User: The target is a NUDIX domain-containing protein.

Target sequence: MDVASQSRERVADRIQHLEDTYGSFPINQSTLSVPESGYERAVERCENGIADVYVEARNGDDEVLLVRSDDAWEIPRGQATGDESLEAGAKRKLKQMSGVDCEIEGIHQVTILGVRNEDGADEPVYRLLVVFLARCKTPDTANAEAIEWVSSVPDQARP

Starting minibinder: RRDLIWRMMMIFQFLLDLENTEEAREILRRLREAFREFEERGESLEELRRNFLRVVKDAEEDLRKILERVFEQFEREWRRQ

Reply: All the structures and binding effects discussed here are computed, and none is measured.

User: What does R7Y/F14N/R25Y do to the binder?

Reply: It ranks far worse than the starting design, which remains the reference. No reliable binding pose emerges. In the reference, Phe14 on the first helix lies against target Arg45, Leu113, Val115 and Arg127, a largely greasy surface that a small, polar asparagine would probably cover poorly. However, Arg7, beside target Asn28 and Thr111, and the peripheral Arg25 change too, so the cause is uncertain.

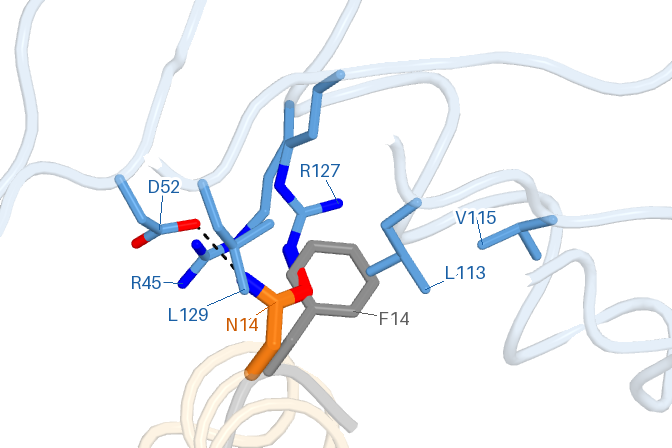
F14N near target Arg45, Leu113, Val115 and Arg127, with the old side chain gray, the new one orange and target residues blue. These views use one predicted model apiece and draw its polar contacts as dashes; the text goes by what most predictions agree on, which may be fewer bonds.

User: And R2K/R32Y?

Reply: This design is predicted to bind far worse. Lys2 gains a salt bridge to target Asp155. On the second helix, Arg32 pairs with target Glu74, while tyrosine only grazes it. The ring may fit poorly there, but trading one charge pair for another does not explain so large a drop.

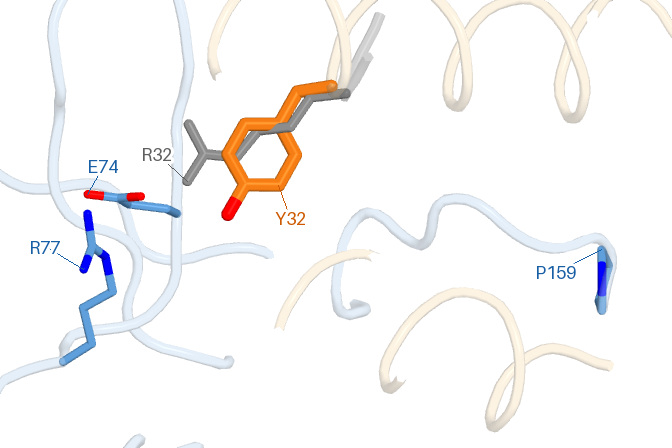
R32Y beside target Glu74, Arg77 and Pro159.

User: How does W6M/R32A/E39M fare?

Reply: It ranks about the same, so the reference stays. Met6 keeps the tryptophan's contact with target Val131 and exchanges Ile75 for His108. Ala32 gives up the bridge to target Glu74, but also removes a positive charge near Arg77, while Met39 removes a negative one near Asp155. Relief from repulsion may offset the lost bridge.

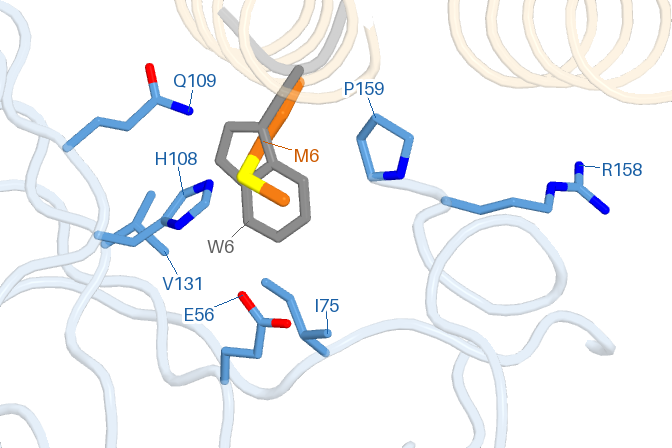
W6M among target Ile75, His108 and Val131.

User: What about L18Y/R32P/E40M?

Reply: The design ranks worse, and the binder shifts on the target. Leu18 nestles against target Arg41, Ala42 and Arg45, whereas tyrosine reaches only Arg45. Pro32 loses target Glu74 and may distort the second helix, and position 40 makes no lasting contact either way. New salt bridges form, but binder Asp17 loses its bridge to target Arg45.

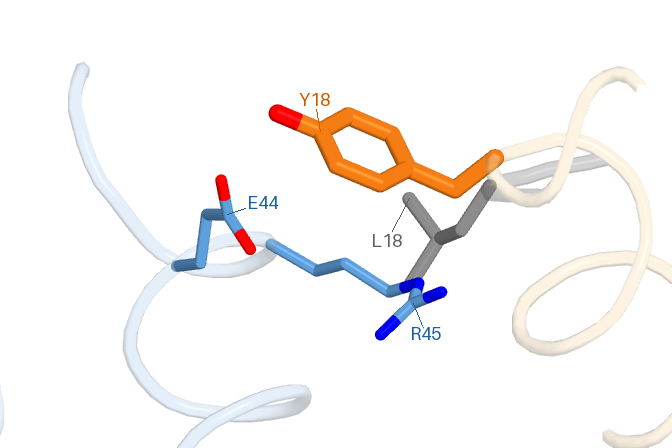
L18Y near target Glu44 and Arg45, with the old binder laid onto the new pose.

User: What happens with L15P/R29Y?

Reply: Predicted binding is far worse. Tyr29 finds target Asp71, but Pro15 loses the leucine's hold on target Leu32, and binder Trp6, Gln13 and Phe14 also lose contacts. Proline cannot donate a helical backbone hydrogen bond, so a disturbed first helix is a plausible cause.

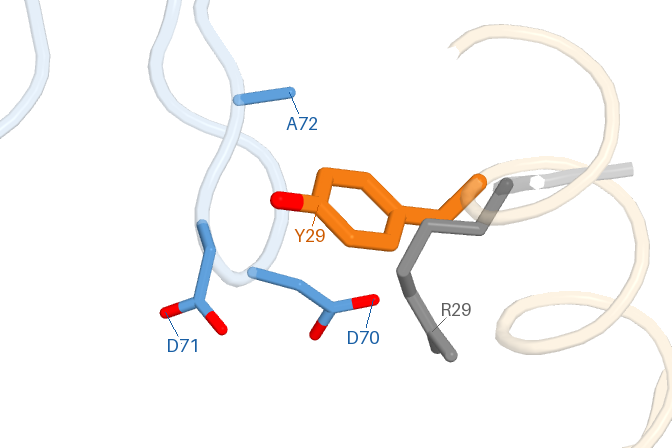
R29Y beside target Asp70, Asp71 and Ala72.

User: And D3E/R7L/D17Y?

Reply: This one ranks far worse, with no dependable pose. In the reference, Asp17 forms salt bridges with target Arg45 and Arg77, which an uncharged tyrosine cannot do. That may matter, though Glu3 lengthens a side chain near target His108 and Leu7 puts a hydrophobic one by Asn28 and Thr111.

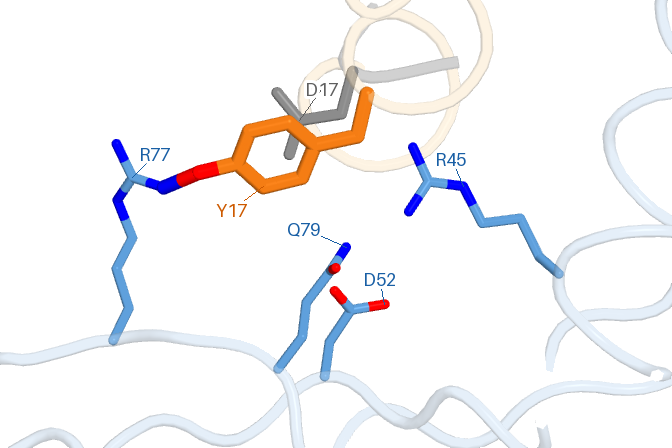
D17Y near target Arg45, Asp52, Arg77 and Gln79.

User: What does W6M/M10L do?

Reply: The ranking is essentially unchanged. Met6 lies against target His108, Gln109 and Val131. Where Met10 spans target Tyr54, Gln109, Leu129 and Val131, the shorter leucine keeps only Tyr54, and binder Gln13 loses its hydrogen bond to target Arg77. This patch seems to tolerate different hydrophobic shapes.

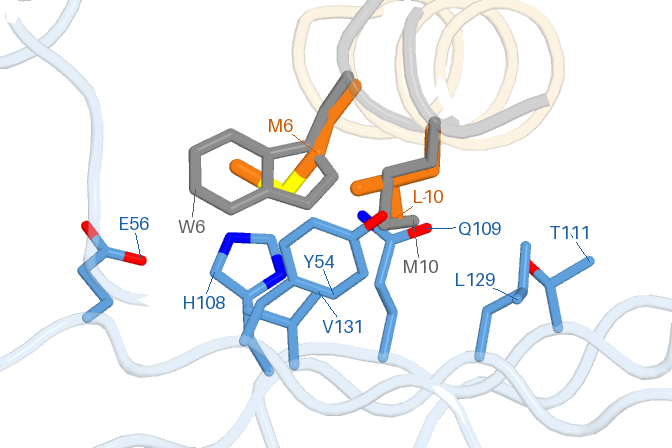
W6M/M10L against target Tyr54, His108, Gln109, Leu129 and Val131.

User: How about R7K/Q13D/R32L?

Reply: It is predicted to bind worse. Asp13 keeps the hydrogen bond to target Tyr54 and forms a salt bridge with Arg77, but binder Asp17 loses its own bridge to that arginine. Lys7 only brushes target Asn28 and Thr111, and Leu32 gives up Glu74. Binder Phe14 and Leu18 also part from target Arg45, so the losses appear widely spread.

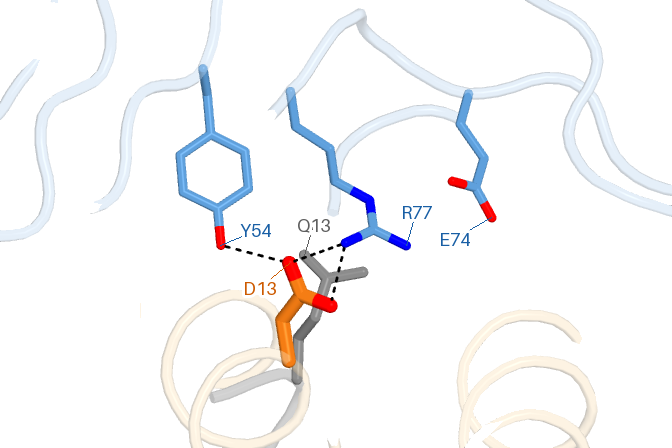
Q13D beside target Tyr54, Glu74 and Arg77.

User: And R1S/I66V?

Reply: This design ranks better and becomes the reference. Position 1 has no lasting target contact before or after. On the fourth helix, Val66 meets target Val34 and Pro35 just as isoleucine does. Binder Ile11 now reaches target Leu32 and binder Arg36 reaches Asp155, while Trp6 leaves Ile75. The smaller valine may let the binder settle differently, but neither substitution is isolated.

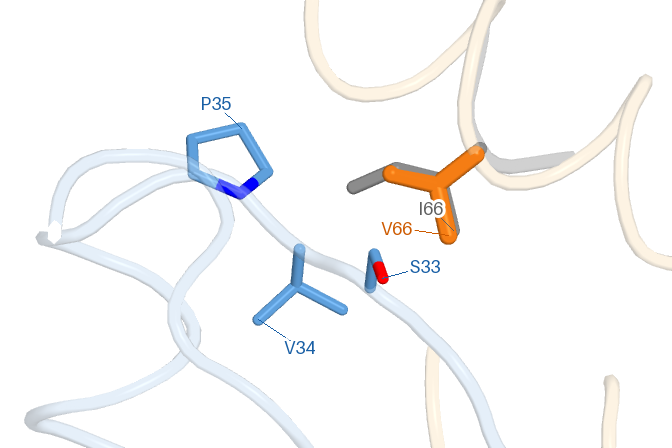
I66V against target Ser33, Val34 and Pro35.

User: What comes of F14Y/E19A/R36Y?

Reply: It ranks level with the new reference and is not kept. Tyr14 retains target Leu113, Val115 and Arg127 but not Arg45, suggesting that another aromatic ring can fill this site. Ala19 drops a salt bridge to target Arg41, and Tyr36 takes over the arginine's contact with Asp155, at no evident net cost.

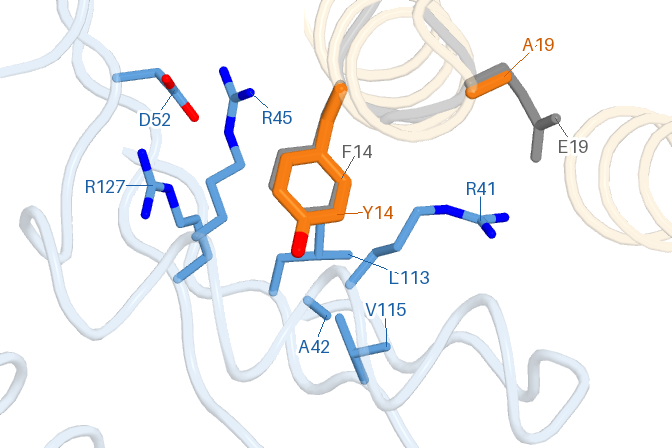
F14Y/E19A near target Arg41, Arg45, Leu113, Val115 and Arg127.

User: What about R7Q/L15F/E39M?

Reply: It is predicted to bind better and takes over as the reference. Where Leu15 touches only target Leu32, phenylalanine also covers Val34 and Val115, plausibly burying more hydrophobic surface. Gln7 keeps target Asn28 and Thr111 without the positive charge. Met39 gives up a salt bridge to target Arg158 but ends the repulsion with Asp155. Binder Asp62 also gains a hydrogen bond to target Ser37. Phe15 is an appealing explanation, though the credit belongs to the set.

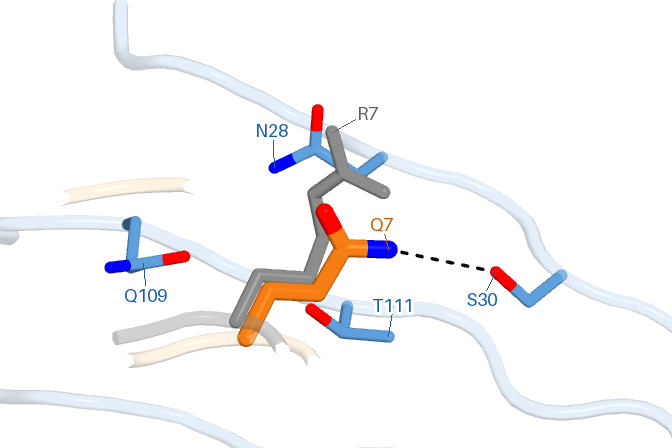
R7Q beside target Asn28, Ser30, Gln109 and Thr111.

User: And M10L/Q13D?

Reply: There is no real change in rank. Leu10 holds target Tyr54, Val131 and Pro159 but loses Leu129. Asp13 keeps the hydrogen bond to target Tyr54 and pairs with Arg77, and binder Asp17 gains a bridge to target Arg45. Since aspartate is tolerated here, it may not be what hurts R7K/Q13D/R32L.

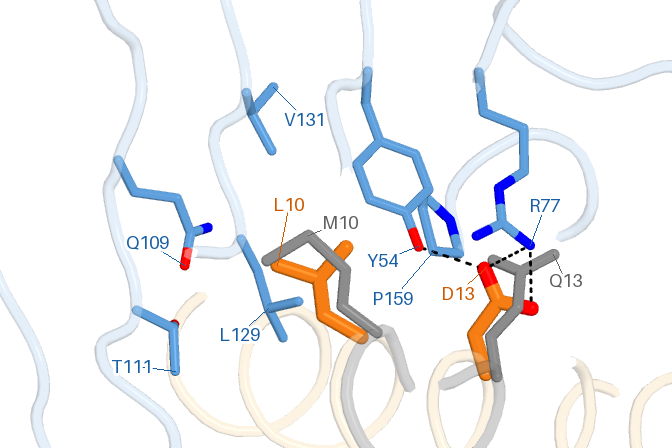
M10L/Q13D among target Tyr54, Arg77, Leu129, Val131 and Pro159.

User: How does I5V/Q13A/D17E do?

Reply: It ranks about the same. Position 5 stays off the target. Ala13 loses the hydrogen bond to target Tyr54, so that bond looks dispensable. Glu17 preserves the salt bridge to target Arg77, which suggests either acidic side chain can serve.

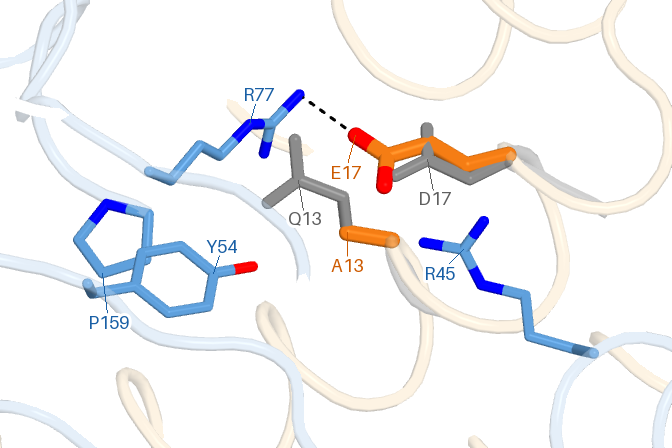
Q13A/D17E near target Arg45, Tyr54 and Arg77.

User: What happens with E40M/V70P?

Reply: The design ranks far worse, and its pose moves. Met40 removes a like charge near target Asp155 and touches Val150. Pro70 presses on target Leu32 and Val34, where valine only skims Leu32. Yet binder Met10 loses target Pro159, and Gln13 loses Tyr54. Proline may bend the fourth helix, in which case the new contacts would reflect a poorer overall fit.

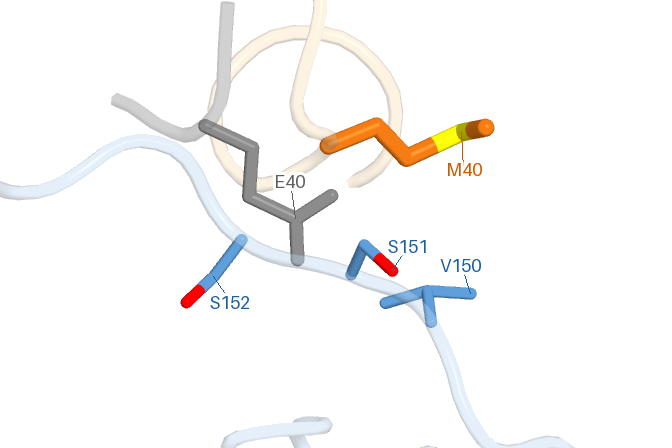
E40M near target Val150, Ser151 and Ser152, with the old binder laid onto the new pose.

User: And Q13F/L18W?

Reply: Predicted binding holds steady. Phe13 replaces the hydrogen bond to target Tyr54 with nonpolar contact against Tyr54 and Pro159. Trp18 keeps target Arg41 and Arg45 but loses Ala42. Both sites seem to have room for a large ring, without the pair bringing any advantage.

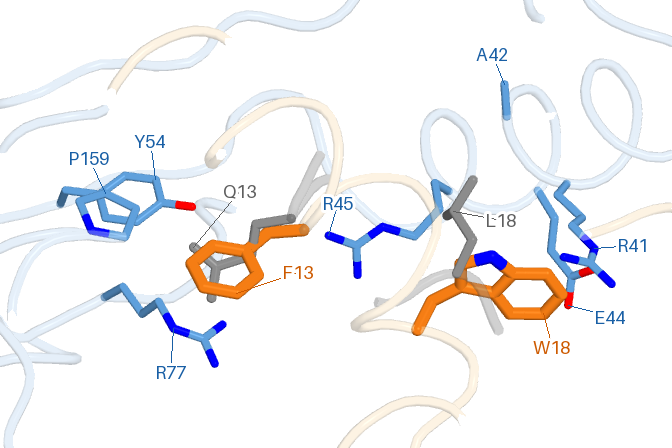
Q13F/L18W against target Arg41, Arg45, Tyr54 and Pro159.

User: What does D3H/Q7A/F15G do?

Reply: It is predicted to bind far worse. His3 loses the aspartate's hydrogen bond to target His108, Ala7 falls short of Asn28 and Thr111, and Gly15 leaves Leu32, Val34 and Val115 without the phenylalanine's cover. Binder Phe14 and Leu18 also lose target Arg45. Glycine may both leave a cavity and loosen the helix, though its share cannot be separated.

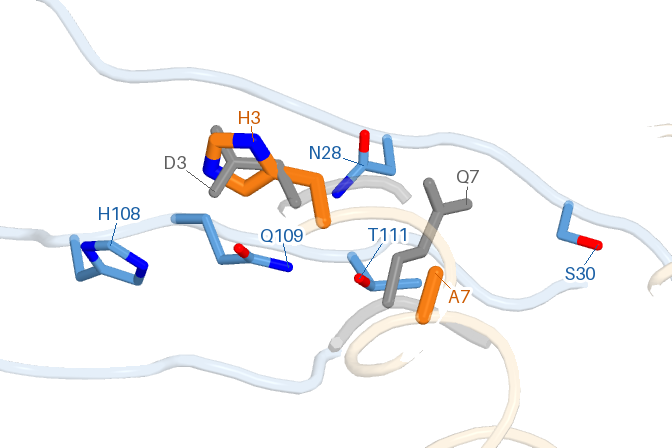
Q7A and D3H near target Asn28, His108, Gln109 and Thr111.

User: How about W6M/R32A?

Reply: The design ties with the reference. Met6 keeps target His108 and Arg158 and adds Gln109, while giving up Val131 and Pro159. Ala32 again sheds both the attraction to target Glu74 and the repulsion from Arg77. Neither large side chain appears essential.

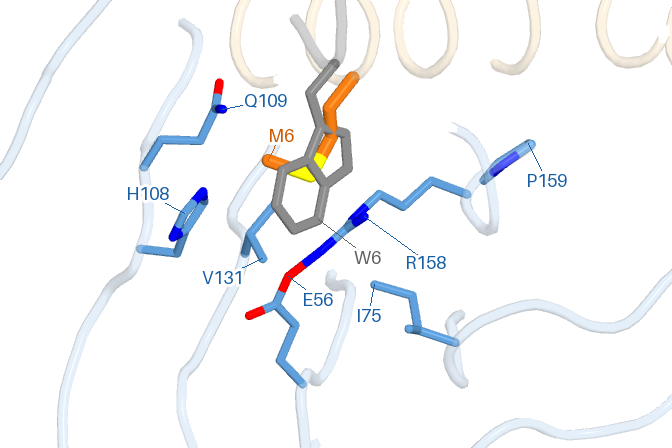
W6M among target His108, Gln109, Val131, Arg158 and Pro159.

User: And I11L/R36I?

Reply: It ranks much the same and is not kept. Leu11 rests on target Leu113 as isoleucine does. Ile36 keeps the arginine's contact with target Asp155 and adds Gln156, so a positive charge seems unnecessary there.

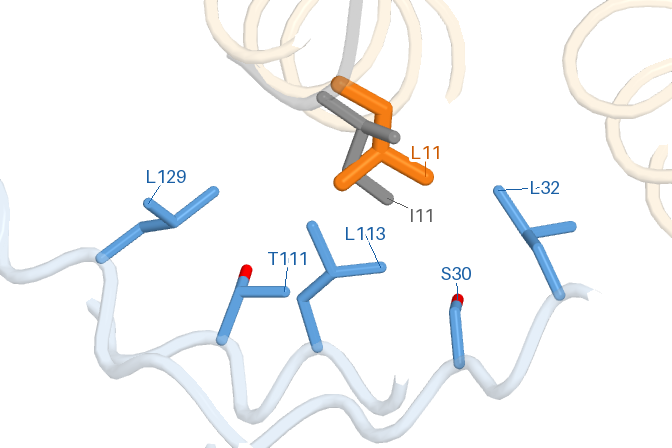
I11L near target Leu32, Thr111 and Leu113.

User: Which design is best overall?

Reply: The one combining R1S/I66V with R7Q/L15F/E39M. It ranks better than the start, and its interface is predicted with confidence.

Final sequence: SRDLIWQMMMIFQFFLDLENTEEAREILRRLREAFREFMERGESLEELRRNFLRVVKDAEEDLRKVLERVFEQFEREWRRQ

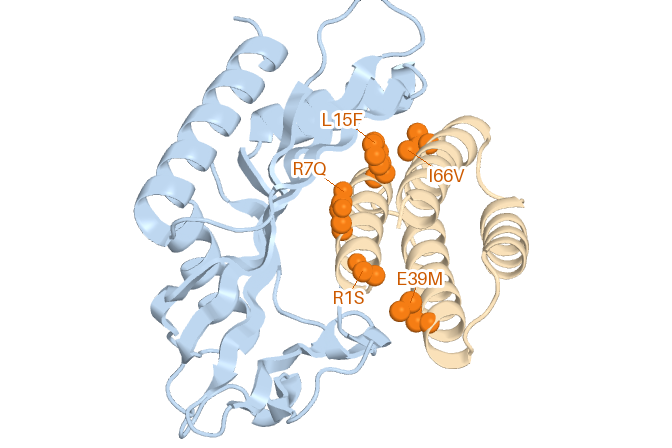
The whole final complex, with the target pale blue, the binder pale orange and side chains that differ from the start as orange spheres.

User: What does this target want from a binder?

Reply: The predictions favor an intact first helix with a hydrophobic face. Binder Met10, Ile11, Phe14 and Phe15 cover target Leu32, Val34, Tyr54, Leu113, Val115, Leu129 and Val131, flanked by binder Trp6 and Leu18. Aromatic rings appear to suit 14 and 15, while methionine is tolerated at 6, leucine at 10 and 11, and tryptophan at 18.

Around that face, they favor an acid at binder position 17 for target Arg77, and the best design has Asp3 bonded to target His108 and Gln7 against Asn28 and Thr111. Position 13 accepts varied side chains. The fourth helix adds a second patch, with a compact Val66 on target Val34, Asp62 bonded to Ser37 and Arg69 paired with Glu118.

The predictions disfavor designs with proline in the contacting helices, asparagine at 14, glycine at 15 or tyrosine at 17. Alanine is tolerated at 32, whereas designs with tyrosine, leucine or proline there rank lower. Every substitution comes with others, so these preferences are inferences from combinations.